# Side-chain replacements in a minibinder against a PTS subunit IIA

The target is the PTS lactose/cellobiose transporter subunit IIA from Aerococcus.

Target sequence: MKLMKQDQMETVMGIIVNAGNAKSETMEALKLIKEKEFVQARKKLNKANESLILAHKKQTELLTLEAQGTSVDVDLITIHSQDHLMNAITNYDLVKELIEIFEAL

Starting binder sequence: MSESARELARILRRFLEEASDEDSIEALVALAIREAGRNREMRRAIREVLLEAARENGRFDPSQLERFLRLVDAPQ

The predicted pose of the binder on its target:
Amino acid sequence: MKLMKQDQMETVMGIIVNAGNAKSETMEALKLIKEKEFVQARKKLNKANESLILAHKKQTELLTLEAQGTSVDVDLITIHSQDHLMNAITNYDLVKELIEIFEAL
Amino acid sequence: MSESARELARILRRFLEEASDEDSIEALVALAIREAGRNREMRRAIREVLLEAARENGRFDPSQLERFLRLVDAPQ
């Protein structure tokens, strides 16, 4: 069974937007760390984490459909959404560690 | 307008409102155009969403909007 193109498009768009928002919020947190505003930096990281949870939920929807036998198209834009998600996760994890390091300085 | 064109426009409009960064916006528009393919009705729907977003929200800078419109209007 193949996922309808518009349903897959909507899920991929969800991944793109939520990963992008998480990356933006994470980079704002990094700016706040540089200004030594650690409380506000943590608030931004919490918001970024909420966006990552939403993006991961959309990715899990695709993986679940594939595991149940539904065919999911792989194309360059779908691959790009995965790049955004992985980069957002990595950036989040790094900035989370940076806040603890810089706050202890 | 067909059901497919209305659904595409609805989905694109929703996610353009939620997007906060230029790379996400670029990817959303590219994906919508890919979905529309050679379907002229769907491409018109995308065009209308882009113009609406530019007019009502100041969503795009002028060069970005111009580029998107060229892509959506391009020959099949």

Nothing here was measured in a laboratory: both the structures and the effect of each change are computational predictions.

## 1. Leucine 28 and leucine 31

The starting binder is the initial reference, the best design so far, which each variant modifies and is compared with. Two replacements are made in its second helix: leucine 28 to glycine and leucine 31 to phenylalanine. Leu28 rests on the target's Met13 and Val17, and Leu31 on its Met9, Val12, Met13 and Ile77.

Predicted affinity falls steeply, and no reliable complex is obtained. Glycine may leave a cavity and phenylalanine may crowd its neighbours, but their effects cannot be separated.

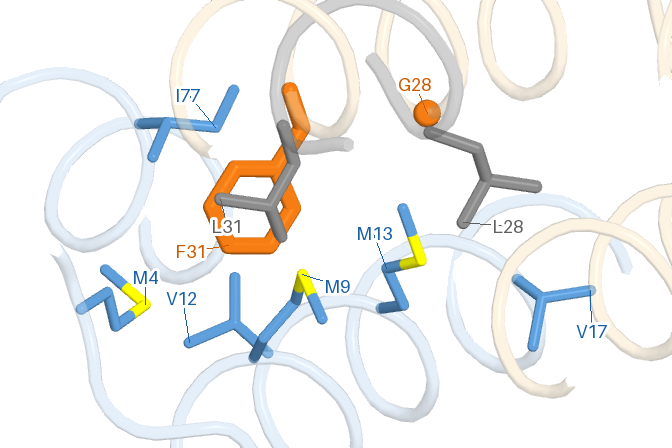
Binder leucine 28 to glycine and leucine 31 to phenylalanine, with old side chains in gray, new ones in orange and target residues, including Met9, Met13, Val17 and Ile77, in blue. Each close-up shows one of several predicted models, with close polar atoms joined by dashes; the description keeps to bonds found in a majority of the models.

## 2. Leucine 28

The binder's contact with target Met13 and Val17 is changed on its own, leucine 28 to asparagine.

This is predicted to be severely damaging, and the binder's placement becomes uncertain. Asparagine is close to leucine in size, so the likely cost is a polar amide set against hydrophobic side chains that offer it no good hydrogen-bonding partner.

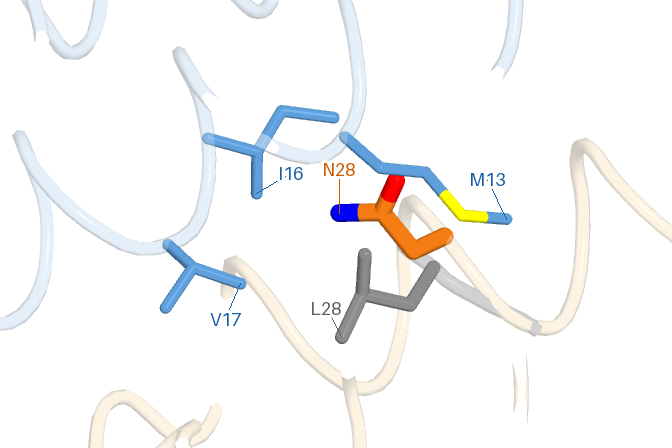
Binder leucine 28 to asparagine, laid onto the reference pose beside target Met13, Ile16 and Val17.

## 3. Leucine 12

In the binder's first helix, the replacement is leucine 12 to isoleucine. Leu12 only grazes the target's Met13.

The modelled interface deteriorates. Ile12 keeps the marginal contact, while the backbone hydrogen bond between binder Ser4 and target Gln6 disappears. The local contacts explain little, though branching nearer the backbone may disturb the binder's own packing.

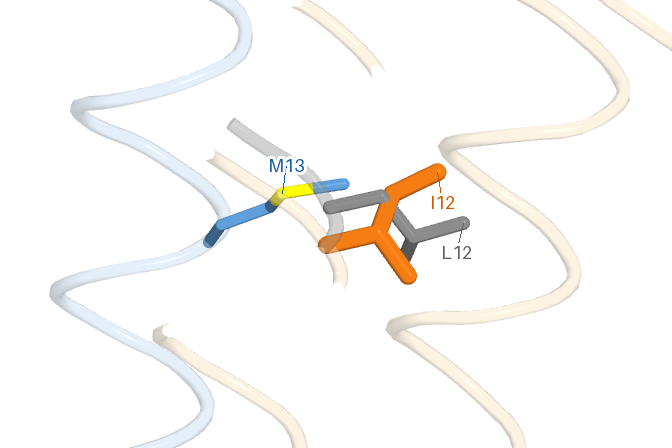
Binder leucine 12 to isoleucine, with target Met13.

## 4. Leucine 12 and glutamate 18

This design combines leucine 12 to tyrosine with glutamate 18 to alanine. Binder Leu12 lies at the edge of target Met13, and the backbone of Glu18 forms a hydrogen bond with target Asn21.

The pair is predicted to impair binding greatly, leaving no dependable model of the complex. A bulky ring at position 12 could disrupt helix packing, whereas alanine can still make a backbone bond, but neither replacement is isolated here.

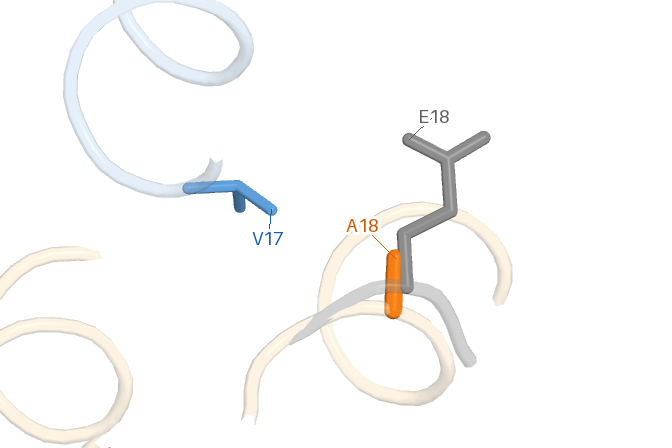
Binder glutamate 18 to alanine, with target Val17.

## 5. Serine 24 and leucine 28

The binder's second helix receives serine 24 to alanine and leucine 28 to methionine. Ser24 is hydrogen-bonded to the backbone of target Ile16, and Leu28 covers target Met13 and Val17.

Predicted affinity drops sharply, and the model finds no convincing arrangement. Alanine lacks the hydroxyl needed for the bond, and methionine is longer and more flexible than leucine. Either could be responsible.

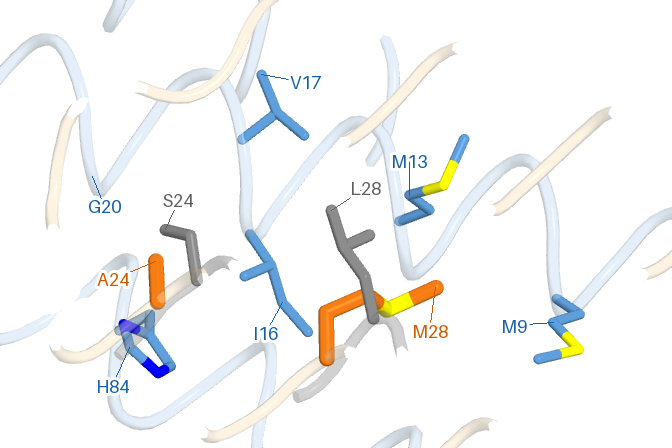
Binder serine 24 to alanine and leucine 28 to methionine, with target residues including Met13, Ile16 and Val17.

## 6. Alanine 30

The replacement is alanine 30 to leucine, at a binder position that just reaches the target's Ile77.

It is predicted to be tolerated without benefit, so the reference stays. Leu30 makes the same faint contact, which suggests that its extra carbons point mostly away from the target.

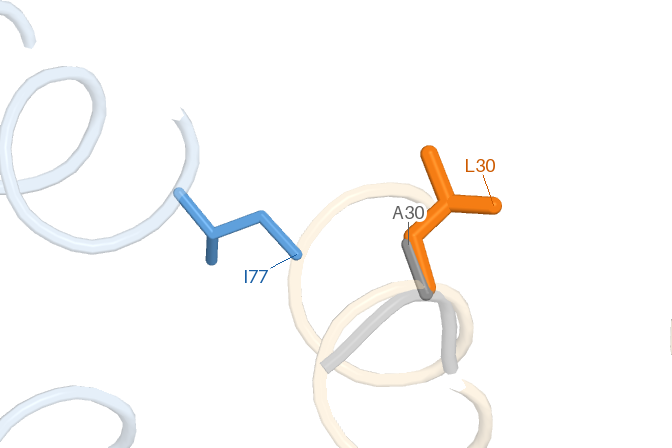
Binder alanine 30 to leucine, with target Ile77.

## 7. Phenylalanine 15

In the first helix, the change is phenylalanine 15 to aspartate. The binder's aromatic ring lies across Glu10, Met13, Gly14 and Val17 of the target.

The modelled interface deteriorates drastically, and no trustworthy pose remains. Having no side chain, Gly14 probably leaves a hollow that suits a broad ring. Aspartate would fill it poorly and bring a negative charge close to Glu10.

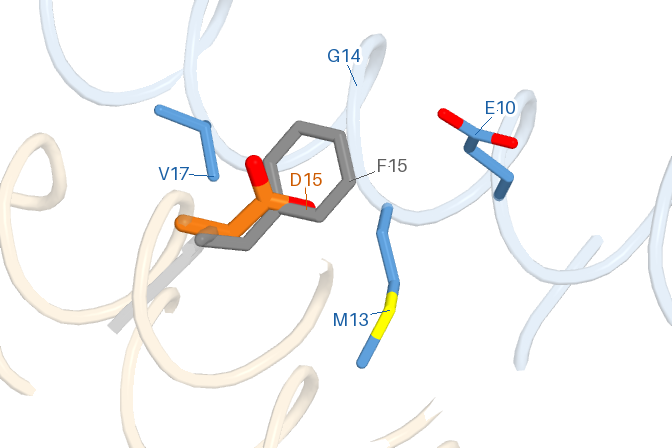
Binder phenylalanine 15 to aspartate, with target Glu10, Met13, Gly14 and Val17.

## 8. Leucine 28

The binder residue lying against target Met13 and Val17 is shortened, leucine 28 to valine.

Predicted affinity rises, and this design becomes the reference. Val28 keeps the contact with Met13 but gives up Val17, so added contact does not explain the gain. A compact hydrophobic side chain may let the helix settle more comfortably, while avoiding the polarity of asparagine.

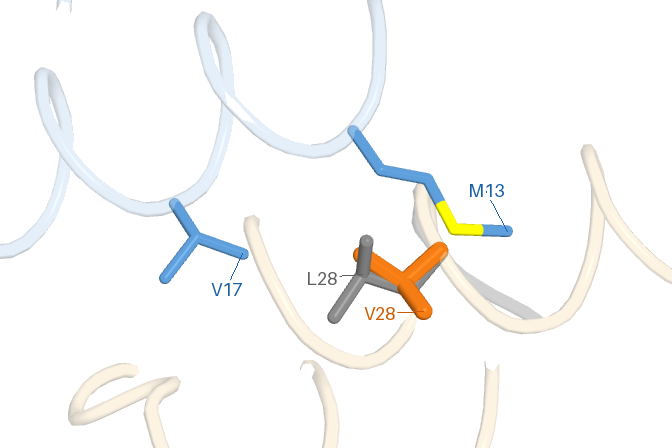
Binder leucine 28 to valine, with target Met13 and Val17.

## 9. Glutamate 18 and valine 28

The new reference receives glutamate 18 to phenylalanine and valine 28 to alanine. Binder Glu18 bonds to target Asn21 through its backbone, and Val28 touches target Met13.

The combination is predicted to be highly damaging, with no well-defined complex. Alanine may be too small to cover Met13, or the ring may be awkward at the end of the binder's first helix. The design cannot distinguish these explanations.

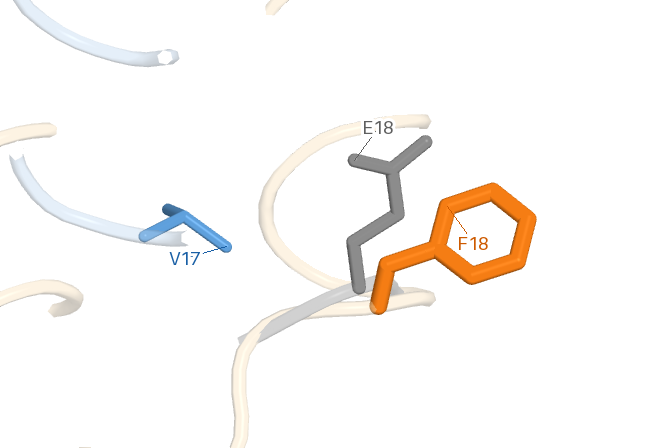
Binder glutamate 18 to phenylalanine, laid onto the reference pose beside target Val17.

## 10. Glutamate 18 and serine 24

Here glutamate 18 to phenylalanine is paired with serine 24 to isoleucine. Binder Glu18 makes its backbone bond to target Asn21, while binder Ser24 bonds to the backbone of target Ile16 and touches Val17.

Predicted affinity falls a long way, and the binder cannot be placed reliably. Isoleucine removes a hydroxyl and adds bulk very near the target's backbone. However, Phe18 is shared with the previous design and could account for both losses.

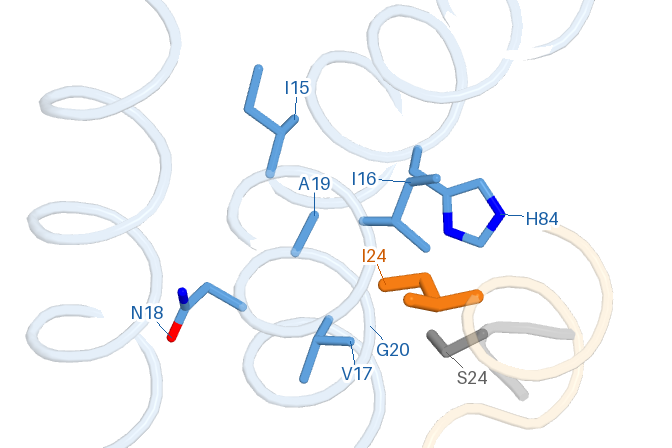
Binder serine 24 to isoleucine, laid onto the reference pose beside target residues including Ile16, Val17 and Gly20.

## 11. Serine 20 and aspartate 21

Two replacements fall in the loop between the binder's first two helices: serine 20 to lysine and aspartate 21 to leucine. Ser20 bonds to target Asn21 through both backbone and side chain, and Asp21 skims the target's Gly20, Asn21 and Ser24.

The modelled interface is about as good as before, and the reference is retained. Lys20 keeps the backbone bond and forms a salt bridge with target Glu25, while Leu21 rests on target Gly20. These contacts may be too exposed to add much, or may merely offset the lost side-chain bond.

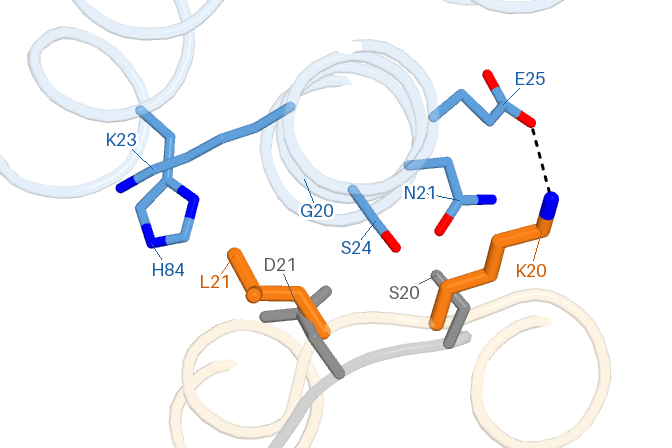
Binder serine 20 to lysine and aspartate 21 to leucine, with target residues including Gly20, Asn21, Ser24 and Glu25.

## 12. Glutamate 18

The sole replacement is glutamate 18 to threonine, where the binder's backbone bonds to target Asn21.

It is predicted to impair binding severely. The bond survives and binder Asp21 gains contact with target Gly20, but binder Ser4 and Glu35 both lose their contacts with target Gln6. Threonine branches next to the backbone and may distort the end of the helix enough to shift the binder, although the local contacts do not establish this.

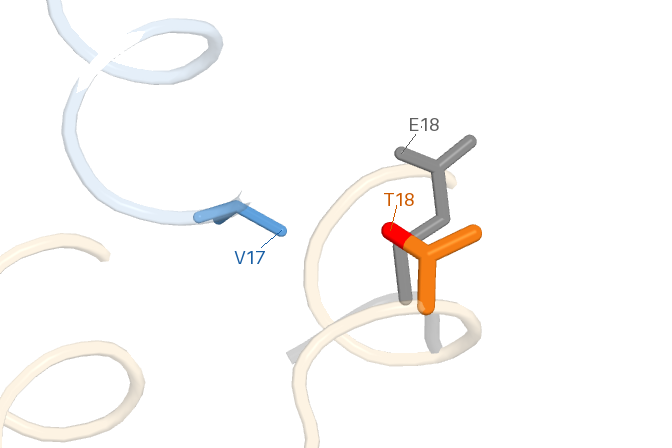
Binder glutamate 18 to threonine, with target Val17.

## 13. Alanine 27 and alanine 30

Two methyl groups are removed from the binder, by alanine 27 to glycine and alanine 30 to glycine. Ala27 sits against target Ile16, and Ala30 brushes target Ile77.

Predicted affinity is essentially unchanged, and neither replacement is kept. Both glycines make only marginal contact, and binder Ser20 gains a hydrogen bond to target Ser24. Neither methyl group appears essential.

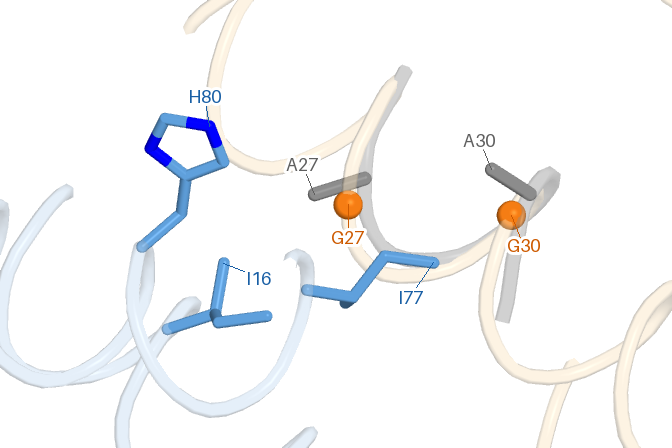
Binder alanine 27 to glycine and alanine 30 to glycine, with target Ile16, Ile77 and His80.

## 14. Glutamate 7 and glutamate 35

This design makes the replacements glutamate 7 to serine and glutamate 35 to tyrosine. In the reference, binder Glu7 hardly reaches target Gln6, and Glu35 lies against target Lys5, Gln6 and Met9.

The modelled interface improves, and both are carried into a new reference. Ser7 forms a hydrogen bond with Gln6, and Tyr35 adds target Met4 to the three earlier contacts. Binder Ile11 also reaches Gln6, although Ser4 loses its bond there. The new hydrogen bond and the ring's broader packing are both plausible sources of the gain.

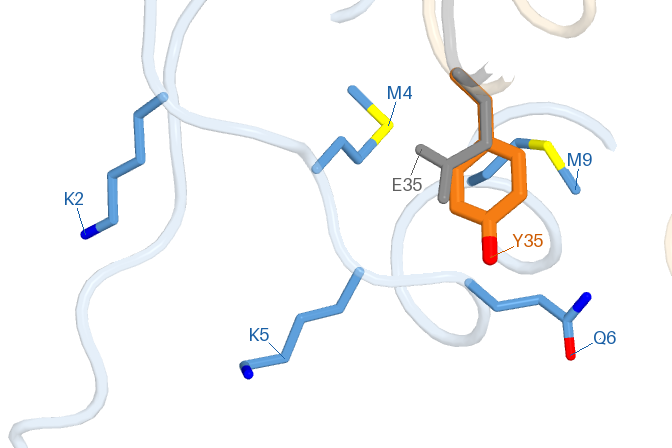
Binder glutamate 35 to tyrosine, with target residues including Met4, Lys5, Gln6 and Met9.

## 15. Serine 20

The binder's loop receives serine 20 to glutamate. Ser20 now bonds to the target's Asn21 and Ser24.

The replacement is predicted to be tolerated, and the reference stands. Glu20 loses the side-chain bonds but keeps the backbone bond to Asn21, and lies against target Glu25 despite their like charges. Since lysine was also accommodated, charge here seems to matter little, perhaps because water screens it.

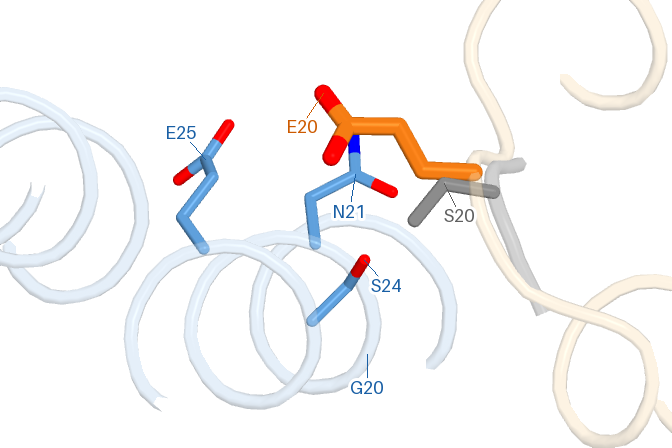
Binder serine 20 to glutamate, with target Gly20, Asn21, Ser24 and Glu25.

## 16. Alanine 27 and arginine 34

The second helix receives alanine 27 to leucine and arginine 34 to lysine. Binder Ala27 touches target Ile16, while Arg34 contacts target Met1 and Ile77 and forms a salt bridge with Asp75.

Together they are predicted to improve binding, and the design becomes the reference. Leu27 extends from Ile16 to the target's His80 and His84. Lys34 preserves the salt bridge but leaves Met1 and Ile77. Leucine may be filling space that alanine left empty, though the gain belongs to the pair.

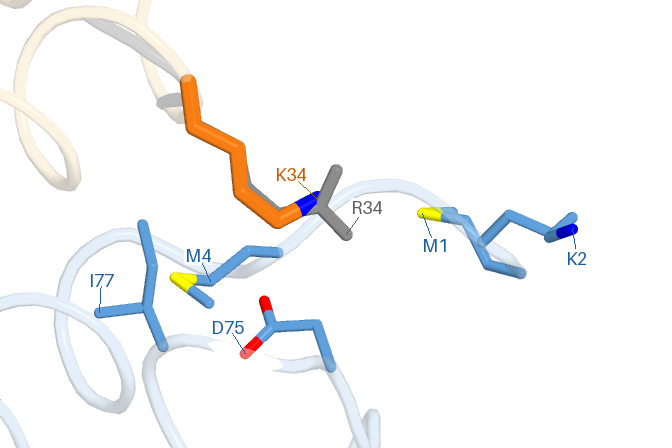
Binder arginine 34 to lysine, with target residues including Met1, Asp75 and Ile77.

## 17. Serine 24 and alanine 32

The replacements are serine 24 to threonine and alanine 32 to proline. Binder Ser24 bonds to the backbone of target Ile16, and Ala32 lightly touches target Met9 and Met13.

Predicted affinity falls substantially. Thr24 presses against target Ile16 and Val17 without the hydrogen bond, and Pro32 sits closer against both methionines. Binder Ala19 and Asp21 lose their contacts with target Val17 and Gly20, respectively. The missing bond may matter, but so may proline, which cannot donate the backbone hydrogen bond that a helix needs.

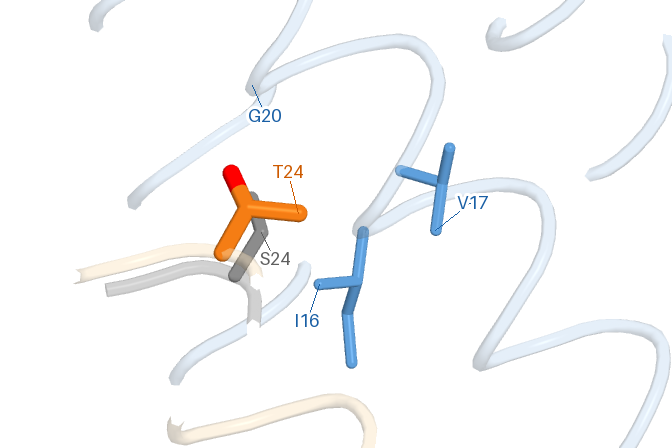
Binder serine 24 to threonine, with target Ile16, Val17 and Gly20.

## 18. Glutamate 18 and serine 20

Glutamate 18 to alanine is combined with serine 20 to glutamate. Both binder residues bond to target Asn21, and Ser20 also bonds to target Ser24.

The pair is predicted to be neutral and is not adopted. Both backbone bonds persist, with Glu20 near the target's Glu25 and Glu28. The glutamate side chain at position 18 thus appears dispensable in this setting, which suggests that threonine's cost arose from its shape. It also casts suspicion on Tyr12 in design 4, although the reference has since changed.

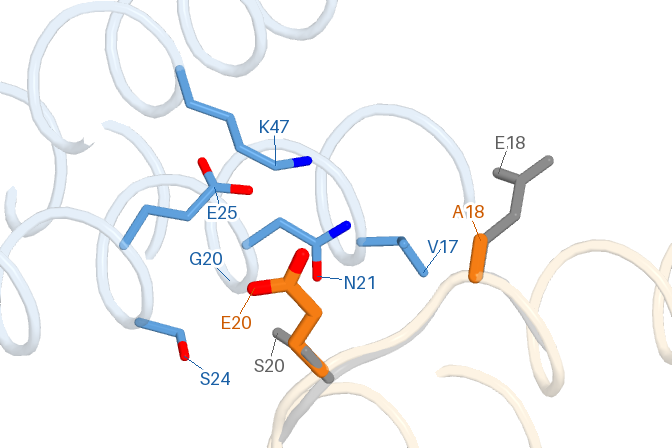
Binder glutamate 18 to alanine and serine 20 to glutamate, with target residues including Val17, Asn21, Ser24 and Glu25.

## 19. Serine 20 and alanine 30

This design joins serine 20 to glutamate with alanine 30 to leucine. Binder Ser20 bonds to target Asn21 and Ser24, and Ala30 lies at the fringe of target Ile77.

Predicted affinity holds level, leaving the reference in place. Glu20 retains the backbone bond, and Leu30 still scarcely meets Ile77. As when each was tested alone, both positions appear permissive.

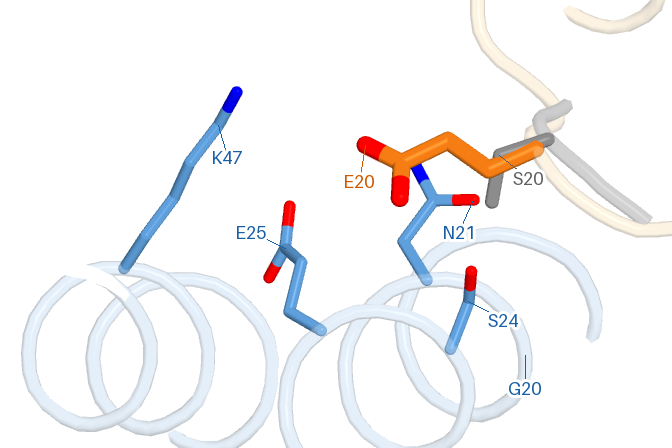
Binder serine 20 to glutamate, with target residues including Asn21, Ser24 and Glu25.

## The best design and what the target favors

Design 16 is the best overall, with a confidently modelled interface and a predicted affinity far above that of the starting binder. It carries Ser7, Leu27, Val28, Lys34 and Tyr35.

Final binder sequence: MSESARSLARILRRFLEEASDEDSIELVVALAIKYAGRNREMRRAIREVLLEAARENGRFDPSQLERFLRLVDAPQ

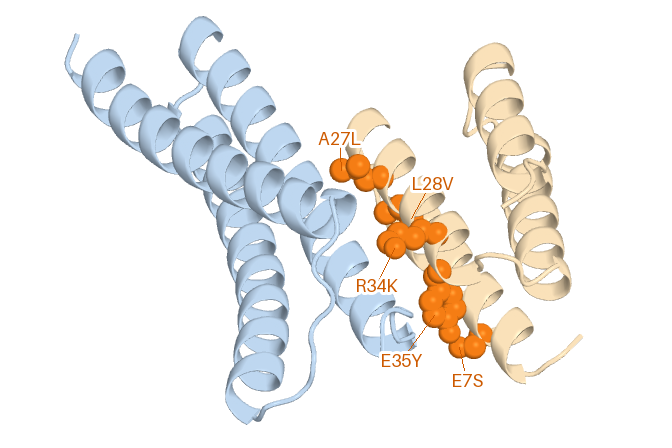
The whole final complex, with the target in pale blue, the binder in pale orange and the side chains that differ from the start as orange spheres.

The predictions favor a hydrophobic centre over the target's Met9, Met13, Ile16 and Val17. The binder covers it with a broad ring at position 15, a compact valine at 28, and aliphatic side chains at 8, 11, 27 and 31. Leu27 also reaches the target's His80 and His84, and Tyr35 covers its Met4, Lys5, Gln6 and Met9, though each gain came with a second replacement.

Polar contacts surround this centre. Binder Ser7 bonds to target Gln6, positive side chains at 14 and 34 pair with target Glu10 and Asp75, and the backbone at 18 and 20 holds target Asn21. A small serine at binder position 24 reaches the backbone of target Ile16 and seems worth keeping, although it was never replaced alone.

The predictions argue against aspartate at binder position 15, asparagine at 28, threonine at 18 and isoleucine at 12. Proline within the second helix and side chains smaller than valine at 28 are also suspect, on evidence from paired replacements only. Positions 20 and 30 accept varied side chains, but none tried there improves predicted binding.